# Design review: a minibinder against a bacterial TRAM domain-containing protein

The starting design was a 74-residue minibinder that laid two helices against a largely helical face of a bacterial TRAM domain-containing protein.

Target sequence: MRDGRVYYLFHNGLIEREPAVASEDIKPYLEGDDEVSKSIKEYMERLKVKVLKGELIPVAIKLRCPVLLIGEQDLVRKLKAAGVRVIDLEVLRMFSRDPIKLGDKIKVKCQRAEDGFIGFLGDGSEVILKGRGLKSGKIVECVVVNITETPRVRRIECEVEG

Starting binder sequence: SDREYEREFLLNAWSQFLEIFKRARRIIEEDGEPTDQVIELERSAREKLRRVRAYFLAEFPGDAEALPGWSEVQ

Predicted starting complex, target first:
């Protein structure tokens, strides 16, 4: 499966030739080793994006450059009111998710969680695994039986076929 | 409220993808030799706009007028 998040981040920046700045909220992605964090780091390096400690709005206005941020709606509202273009990484994440329907068969690597077994799709969707013979590290094929989706989270319930 | 939060998020998503779509379309229409990347960007942005609209109307039926520029996307 292609990593649609990297593809979208890269393509959304291709027309942009001006520098961009980022909110401090992006810092956890700069320190992570997961695929989402790697994609964000790679994107920011290509576009020479700088993370600002403070005064984000005045600096973005002065530089007339876009702002990368994560789902801070009050900040998005203020930036848009000031005429500053916003690149919201949560928007990119949600709308880069692969289509999943009830009854689909998917393959997921098992991880032990507090209340059983979970897995993650390449798009970051959480899969709650139900069934017998689940072991940490094992890749299982399962059938989607429920999908709960919000802008910030997609959770998929999946039953392992016995 | 969670409902007001979701509505604003979807309107912001619409605005973000619409801007990308219009930029890509302008480059394609004004450039005699658009790159494959710009062509794909327009196609991808159009697809995402359709998905945002589908989500929006599922949650806020009858509120299509809150999504400006749909006639240009179709």

On the binder's first helix, Phe9, Ala13 and Phe17 covered a hydrophobic patch formed by target Val91, Met94 and Phe95. Alongside them, binder Glu8, Asn12 and Glu19 met the target's basic Arg77, Lys80 and Arg85. The second helix reached target Tyr8, Phe95 and Glu149.

All structures and binding effects described here were predicted computationally, not measured. Each candidate was made from the best design so far, and its substitutions were carried forward only if predicted binding improved.

## 1. Positions 12, 19 and 31

The first candidate changed asparagine 12 to aspartate, glutamate 19 to serine and aspartate 31 to alanine. Asn12 had hydrogen-bonded to target Lys80, Glu19 had formed a salt bridge with target Arg85, and Asp31, in a loop, had no steady partner.

These substitutions yielded a binder predicted to be looser. It could not be placed reliably on the target, so the cause remained unclear.

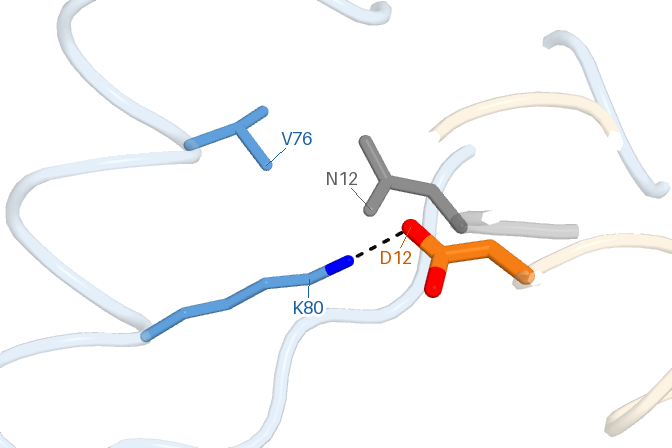
Asparagine 12 to aspartate, with the old side chain gray, the new one orange, and target Val76 and Lys80 blue. Dashes in these pictures mark polar contacts in a single prediction; the text goes by what most predictions agree on, which may be fewer bonds.

## 2. Positions 5, 8 and 12

Along the first helix, tyrosine 5 went to phenylalanine, glutamate 8 to lysine and asparagine 12 to valine. Tyr5 and Glu8 had touched target Gln73, while Glu8 and Asn12 had engaged target Arg77 and Lys80.

Predicted binding was impaired, and no dependable pose emerged. A lysine facing target Arg77 may have turned attraction into repulsion, though that substitution was not isolated.

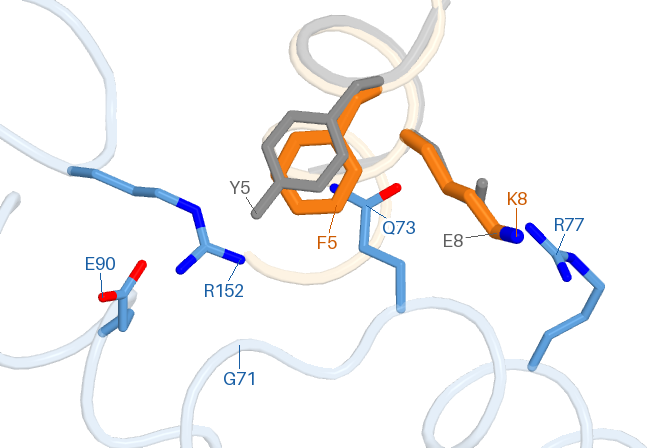
Tyrosine 5 to phenylalanine and glutamate 8 to lysine, overlaid on the earlier pose, with target Gln73 and Arg77.

## 3. Positions 8, 19 and 23

This candidate changed glutamate 8 to aspartate, glutamate 19 to leucine and arginine 23 to tyrosine. The originals had formed salt bridges with target Arg77, Arg85 and Glu16, respectively.

The predicted effect was weaker binding. The binder's placement was uncertain, but shortening one charged side chain and removing two others plausibly cost too much charge pairing at once.

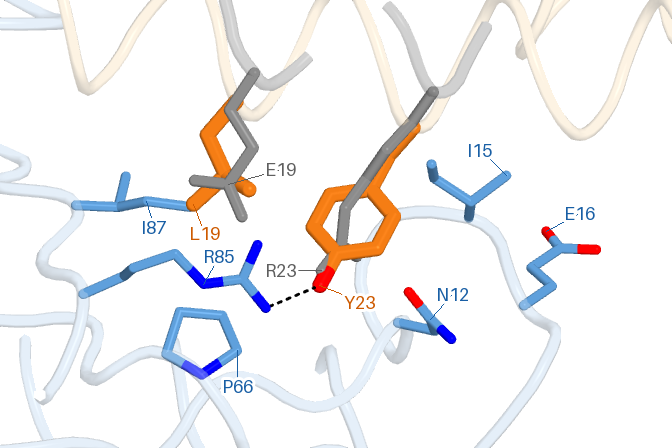
Arginine 23 to tyrosine and glutamate 19 to leucine, with target Glu16 and Arg85.

## 4. Positions 10, 12 and 19

The substitutions were leucine 10 to methionine, asparagine 12 to tryptophan and glutamate 19 to aspartate. Leu10 had grazed target Phe95, and the other two had paired with target Lys80 and Arg85.

Together they yielded a looser binder in the prediction, without a trustworthy pose. Tryptophan may have been too bulky for the polar site, though the other substitutions could have contributed.

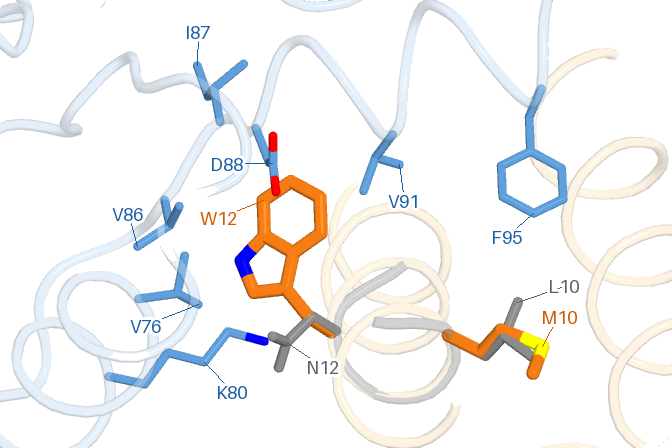
Asparagine 12 to tryptophan and leucine 10 to methionine, overlaid on the earlier pose, with target Lys80 and Phe95.

## 5. Positions 8, 12 and 41

Here glutamate 8 went to threonine, asparagine 12 to valine and leucine 41 to methionine. The first two had engaged target Arg77 and Lys80, while Leu41, on the second helix, had brushed the target's own Asn12.

Predicted binding was severely impaired, and the pose was unresolved. Threonine and valine both favor helices only weakly, and neither was likely to replace the old polar contacts.

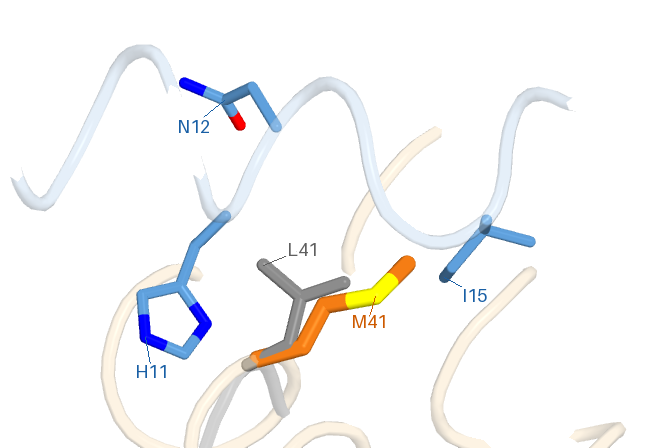
Leucine 41 to methionine, overlaid on the earlier pose, with target His11, Asn12 and Ile15.

## 6. Positions 16, 19 and 51

This candidate changed glutamine 16 to methionine, glutamate 19 to tyrosine and arginine 51 to phenylalanine. Gln16 had lain against target Ile87 and Val91 and hydrogen-bonded to the Asp88 backbone. Glu19 had paired with target Arg85, and Arg51, on the second helix, had bonded to the target backbone at Phe95 and Arg97.

The predicted effect was much stronger binding, and all three were carried forward. Met16 nestled among target Ile87, Asp88, Val91 and Leu92, Phe51 covered target Met94 and Glu149 through Pro151, and Tyr19 made only glancing contacts. Binder Arg23 no longer sat near the like-charged target Arg85, while binder Tyr55 lost its hydrogen bond to target Glu149. Broader nonpolar packing probably outweighed the lost polar bonds, although no single substitution could be credited.

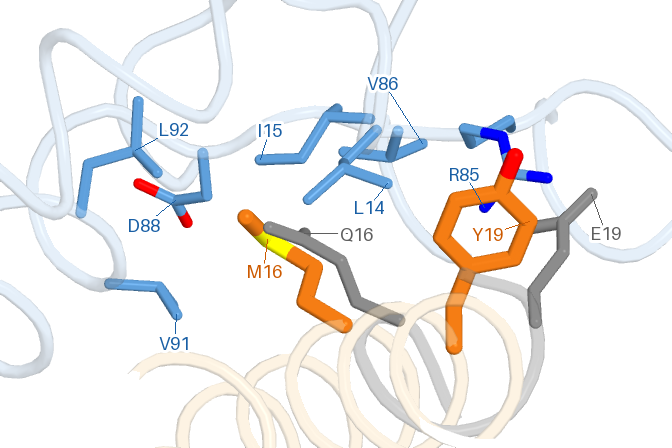
Glutamine 16 to methionine and glutamate 19 to tyrosine, with target Arg85, Val91 and Leu92.

## 7. Position 59

The sole substitution was glutamate 59 to leucine, at a second-helix position with no steady target contact.

It yielded a binder predicted to be tighter and was kept. Leu59 made no lasting contact either, so the interface did not explain the gain. Leucine may have stabilized the binder's own fold.

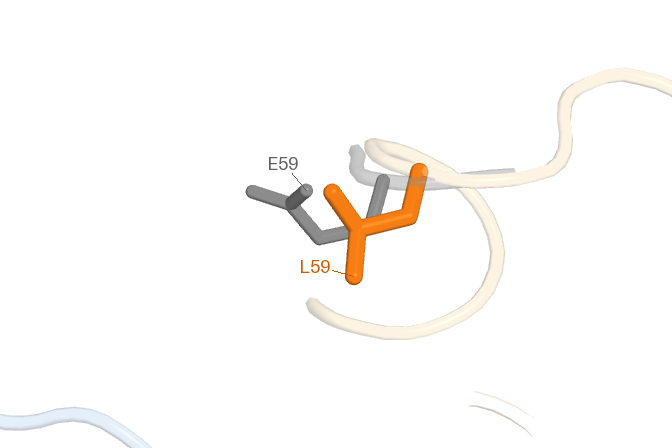
Glutamate 59 to leucine, with no target residue near enough to draw.

## 8. Position 20

Next came isoleucine 20 to methionine, on the first helix. In the best design so far, Ile20 had rested against target Leu9 and Phe95.

Predicted binding was impaired. The binder adopted a different pose, with Met20 against target Gly124. In these surroundings, the more flexible side chain may have held the earlier arrangement less well.

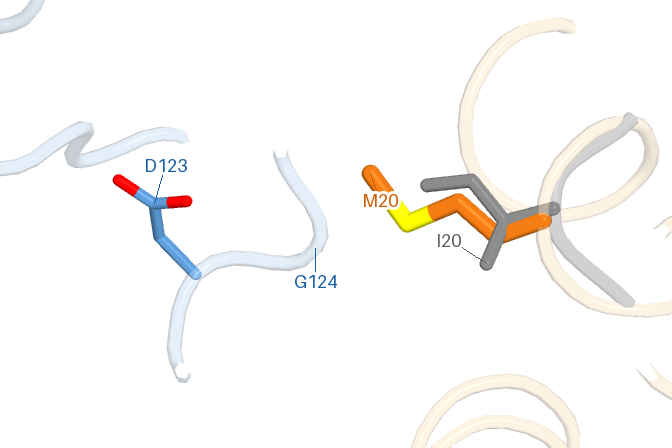
Isoleucine 20 to methionine, with the old binder overlaid on the new pose beside target Asp123 and Gly124.

## 9. Positions 6, 23 and 27

This candidate changed glutamate 6 to aspartate, arginine 23 to asparagine and isoleucine 27 to leucine. Glu6 had formed a salt bridge with target Arg152. Arg23 and Ile27 had leaned on target Leu14, with Arg23 also hydrogen-bonding to that loop's backbone.

The expected effect was weaker binding. Asp6 and Leu27 preserved their contacts, and binder Tyr5 gained a hydrogen bond to target Glu90, but Asn23 scarcely reached target Leu14. Losing arginine's long reach was a plausible cause.

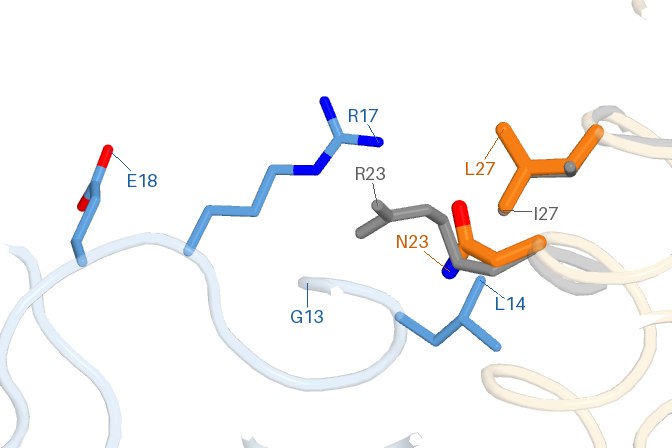
Arginine 23 to asparagine and isoleucine 27 to leucine, with target Gly13 and Leu14.

## 10. Positions 17, 20 and 44

The substitutions were phenylalanine 17 to isoleucine, isoleucine 20 to methionine and serine 44 to lysine. All three originals had touched target Phe95, with Phe17 also against target Val91 and Met94, and Ile20 against target Leu9.

The combination yielded a binder predicted to be tighter and was carried forward. Ile17 retained target Val91 and Phe95, Met20 spread across target Leu9, Leu14, Ile15 and Phe95, and Lys44 hydrogen-bonded to the backbone of target Phe95. Since Met20 alone had been unfavorable, its value apparently depended on its companions. The smaller Ile17 may have made room, or Lys44 may have steadied the pose.

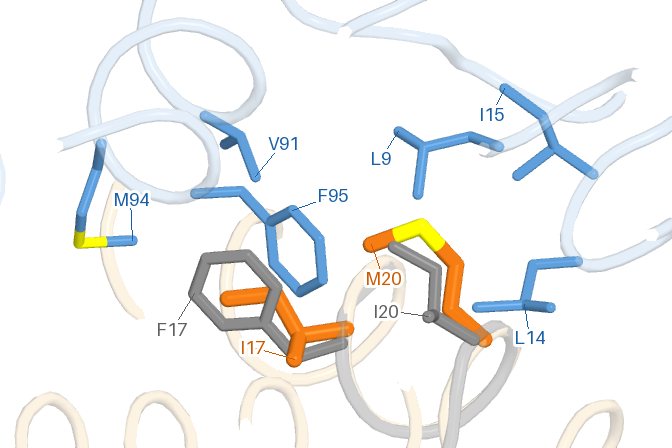
Isoleucine 20 to methionine and phenylalanine 17 to isoleucine, with target Leu9, Leu14, Val91 and Phe95.

## 11. Positions 5, 10 and 23

Here tyrosine 5 went to phenylalanine, leucine 10 to proline and arginine 23 to leucine. Tyr5 had contacted target Gly71, Gln73 and Arg152, Leu10 had met target Pro151, and Arg23 had held target Gly13 and Leu14.

Predicted binding was greatly impaired. The pose shifted, Phe5 kept only target Arg152, Pro10 and Leu23 made little contact, and binder Glu6 lost its salt bridge. Proline, which cannot donate a backbone hydrogen bond, may have distorted the first helix.

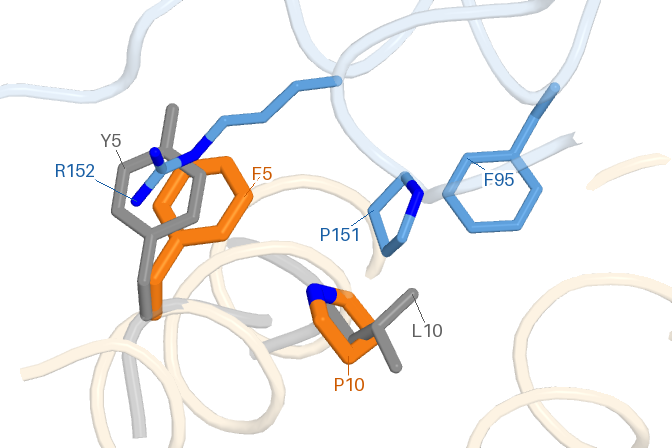
Tyrosine 5 to phenylalanine and leucine 10 to proline, with the old binder overlaid on the new pose beside target Pro151 and Arg152.

## 12. Positions 16, 19 and 20

This candidate changed methionine 16 to leucine, tyrosine 19 to glutamate and methionine 20 to tryptophan. The methionines had covered the patches around target Val91 and Leu14, and Tyr19 had lain against target Arg85.

The predicted effect was much weaker binding. In a different pose, Leu16 met target Arg152 and Val153, Trp20 met target Asp123 and Gly124, and Glu19 had no steady partner. Branched or bulky side chains perhaps could not fit where slender methionines had.

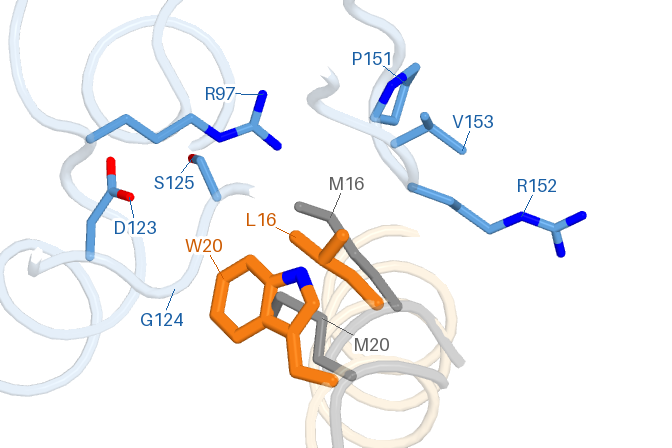
Methionine 16 to leucine and methionine 20 to tryptophan, with the old binder overlaid on the new pose beside target Gly124 and Arg152.

## 13. Positions 9, 41 and 48

The substitutions were phenylalanine 9 to tryptophan, leucine 41 to arginine and lysine 48 to asparagine. Phe9 had sat among target Glu90, Val91, Pro151 and Arg152. Leu41 had touched target Asn12, Leu14 and Phe95, and Lys48 had bonded to the backbone of target Met94.

They yielded a binder expected to be looser. Trp9 added hydrogen bonds to target Asp88 and Glu90, but Arg41 left target Leu14 and Phe95, and Asn48 lost the backbone bond. The new polar contacts probably could not repay the reduced packing around target Phe95.

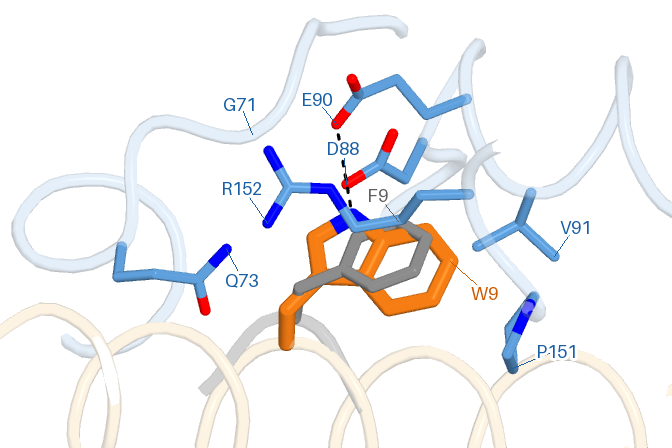
Phenylalanine 9 to tryptophan, with target Asp88, Glu90 and Pro151.

## 14. Position 9

Phenylalanine 9 to leucine was tried alone, replacing the ring that lay between target Val91 and Pro151.

Modelled binding was sharply impaired. The binder settled differently, with Leu9 against target Phe95. This suggested that a broad aromatic side chain helped anchor the first helix.

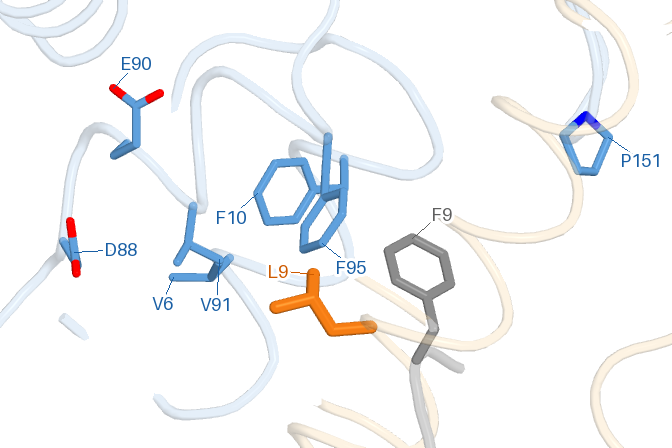
Phenylalanine 9 to leucine, with target Val91, Phe95 and Pro151.

## 15. Position 8

Glutamate 8 to alanine trimmed a side chain that had rested on target Gln73.

The computed effect was far weaker binding. The pose changed, and Ala8 had no steady contact. The lost packing hardly explained so large an effect, though glutamate's charge may have helped orient the binder toward nearby basic target residues.

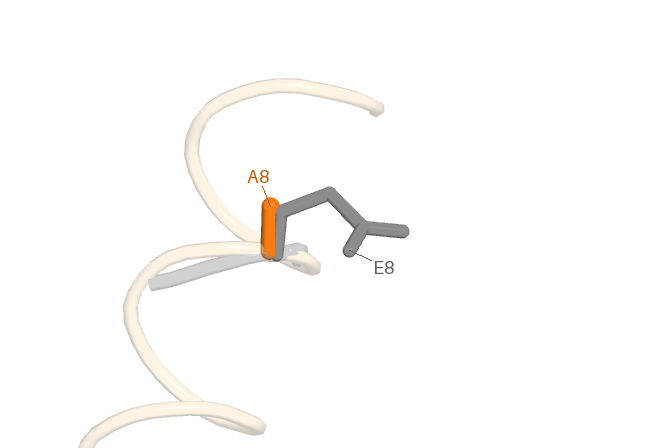
Glutamate 8 to alanine, with the old binder overlaid on the new pose and no target residue near enough to draw.

## 16. Positions 8, 17 and 41

This candidate changed glutamate 8 to proline, isoleucine 17 to glutamine and leucine 41 to methionine. Glu8 had touched target Gln73, while Ile17 and Leu41 had helped enclose target Phe95.

The result was a binder predicted to be far looser, with no reliable placement. A proline within the helix and a polar group on the hydrophobic patch were both plausible causes.

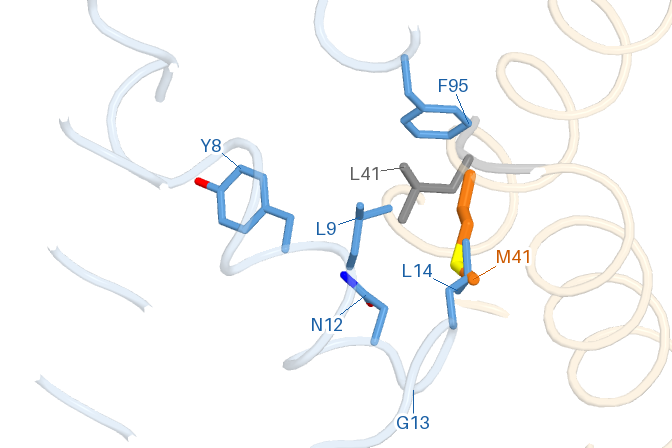
Leucine 41 to methionine, overlaid on the earlier pose, with target Asn12, Leu14 and Phe95.

## The final design and what the predictions favored

Candidate 10 was best overall, with far better predicted binding than the start. It carried Met16, Ile17, Tyr19, Met20, Lys44, Phe51 and Leu59, and its interface was modelled with confidence.

Final binder sequence: SDREYEREFLLNAWSMILYMFKRARRIIEEDGEPTDQVIELERKAREKLRFVRAYFLALFPGDAEALPGWSEVQ

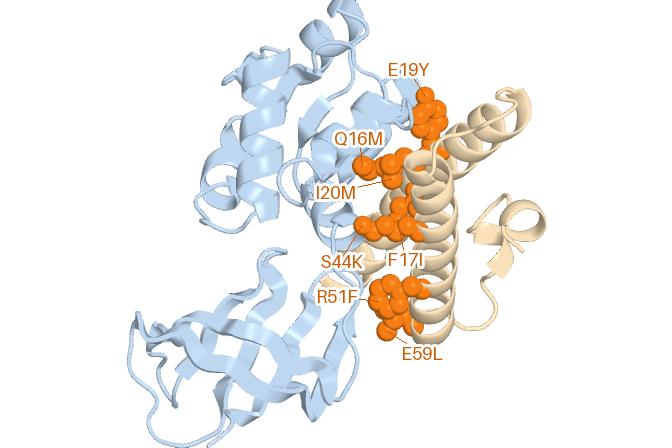
The final complex, with the target pale blue, the binder pale orange and the substituted side chains as orange spheres.

The predictions favored hydrophobic coverage from target Leu14 across Phe95 and Val91 to Pro151. On the binder, that meant aromatic rings at 9 and 51, flexible methionines at 16 and 20, and nonpolar side chains at 17 and 41, with Met20 favored only alongside Ile17 and Lys44. Around this core, they favored glutamate at 8, asparagine at 12 to hydrogen-bond with target Lys80 and Asp88, and long basic side chains at 23, 44 and 48 to reach the target backbone.

The evidence for keeping binder Glu8 and Phe9 was the most direct, since most other preferences came from grouped substitutions. The predictions disfavored shrinking either one, along with combinations that put proline in the first helix, tryptophan at 12 or 20, or polar side chains at 17 or 41.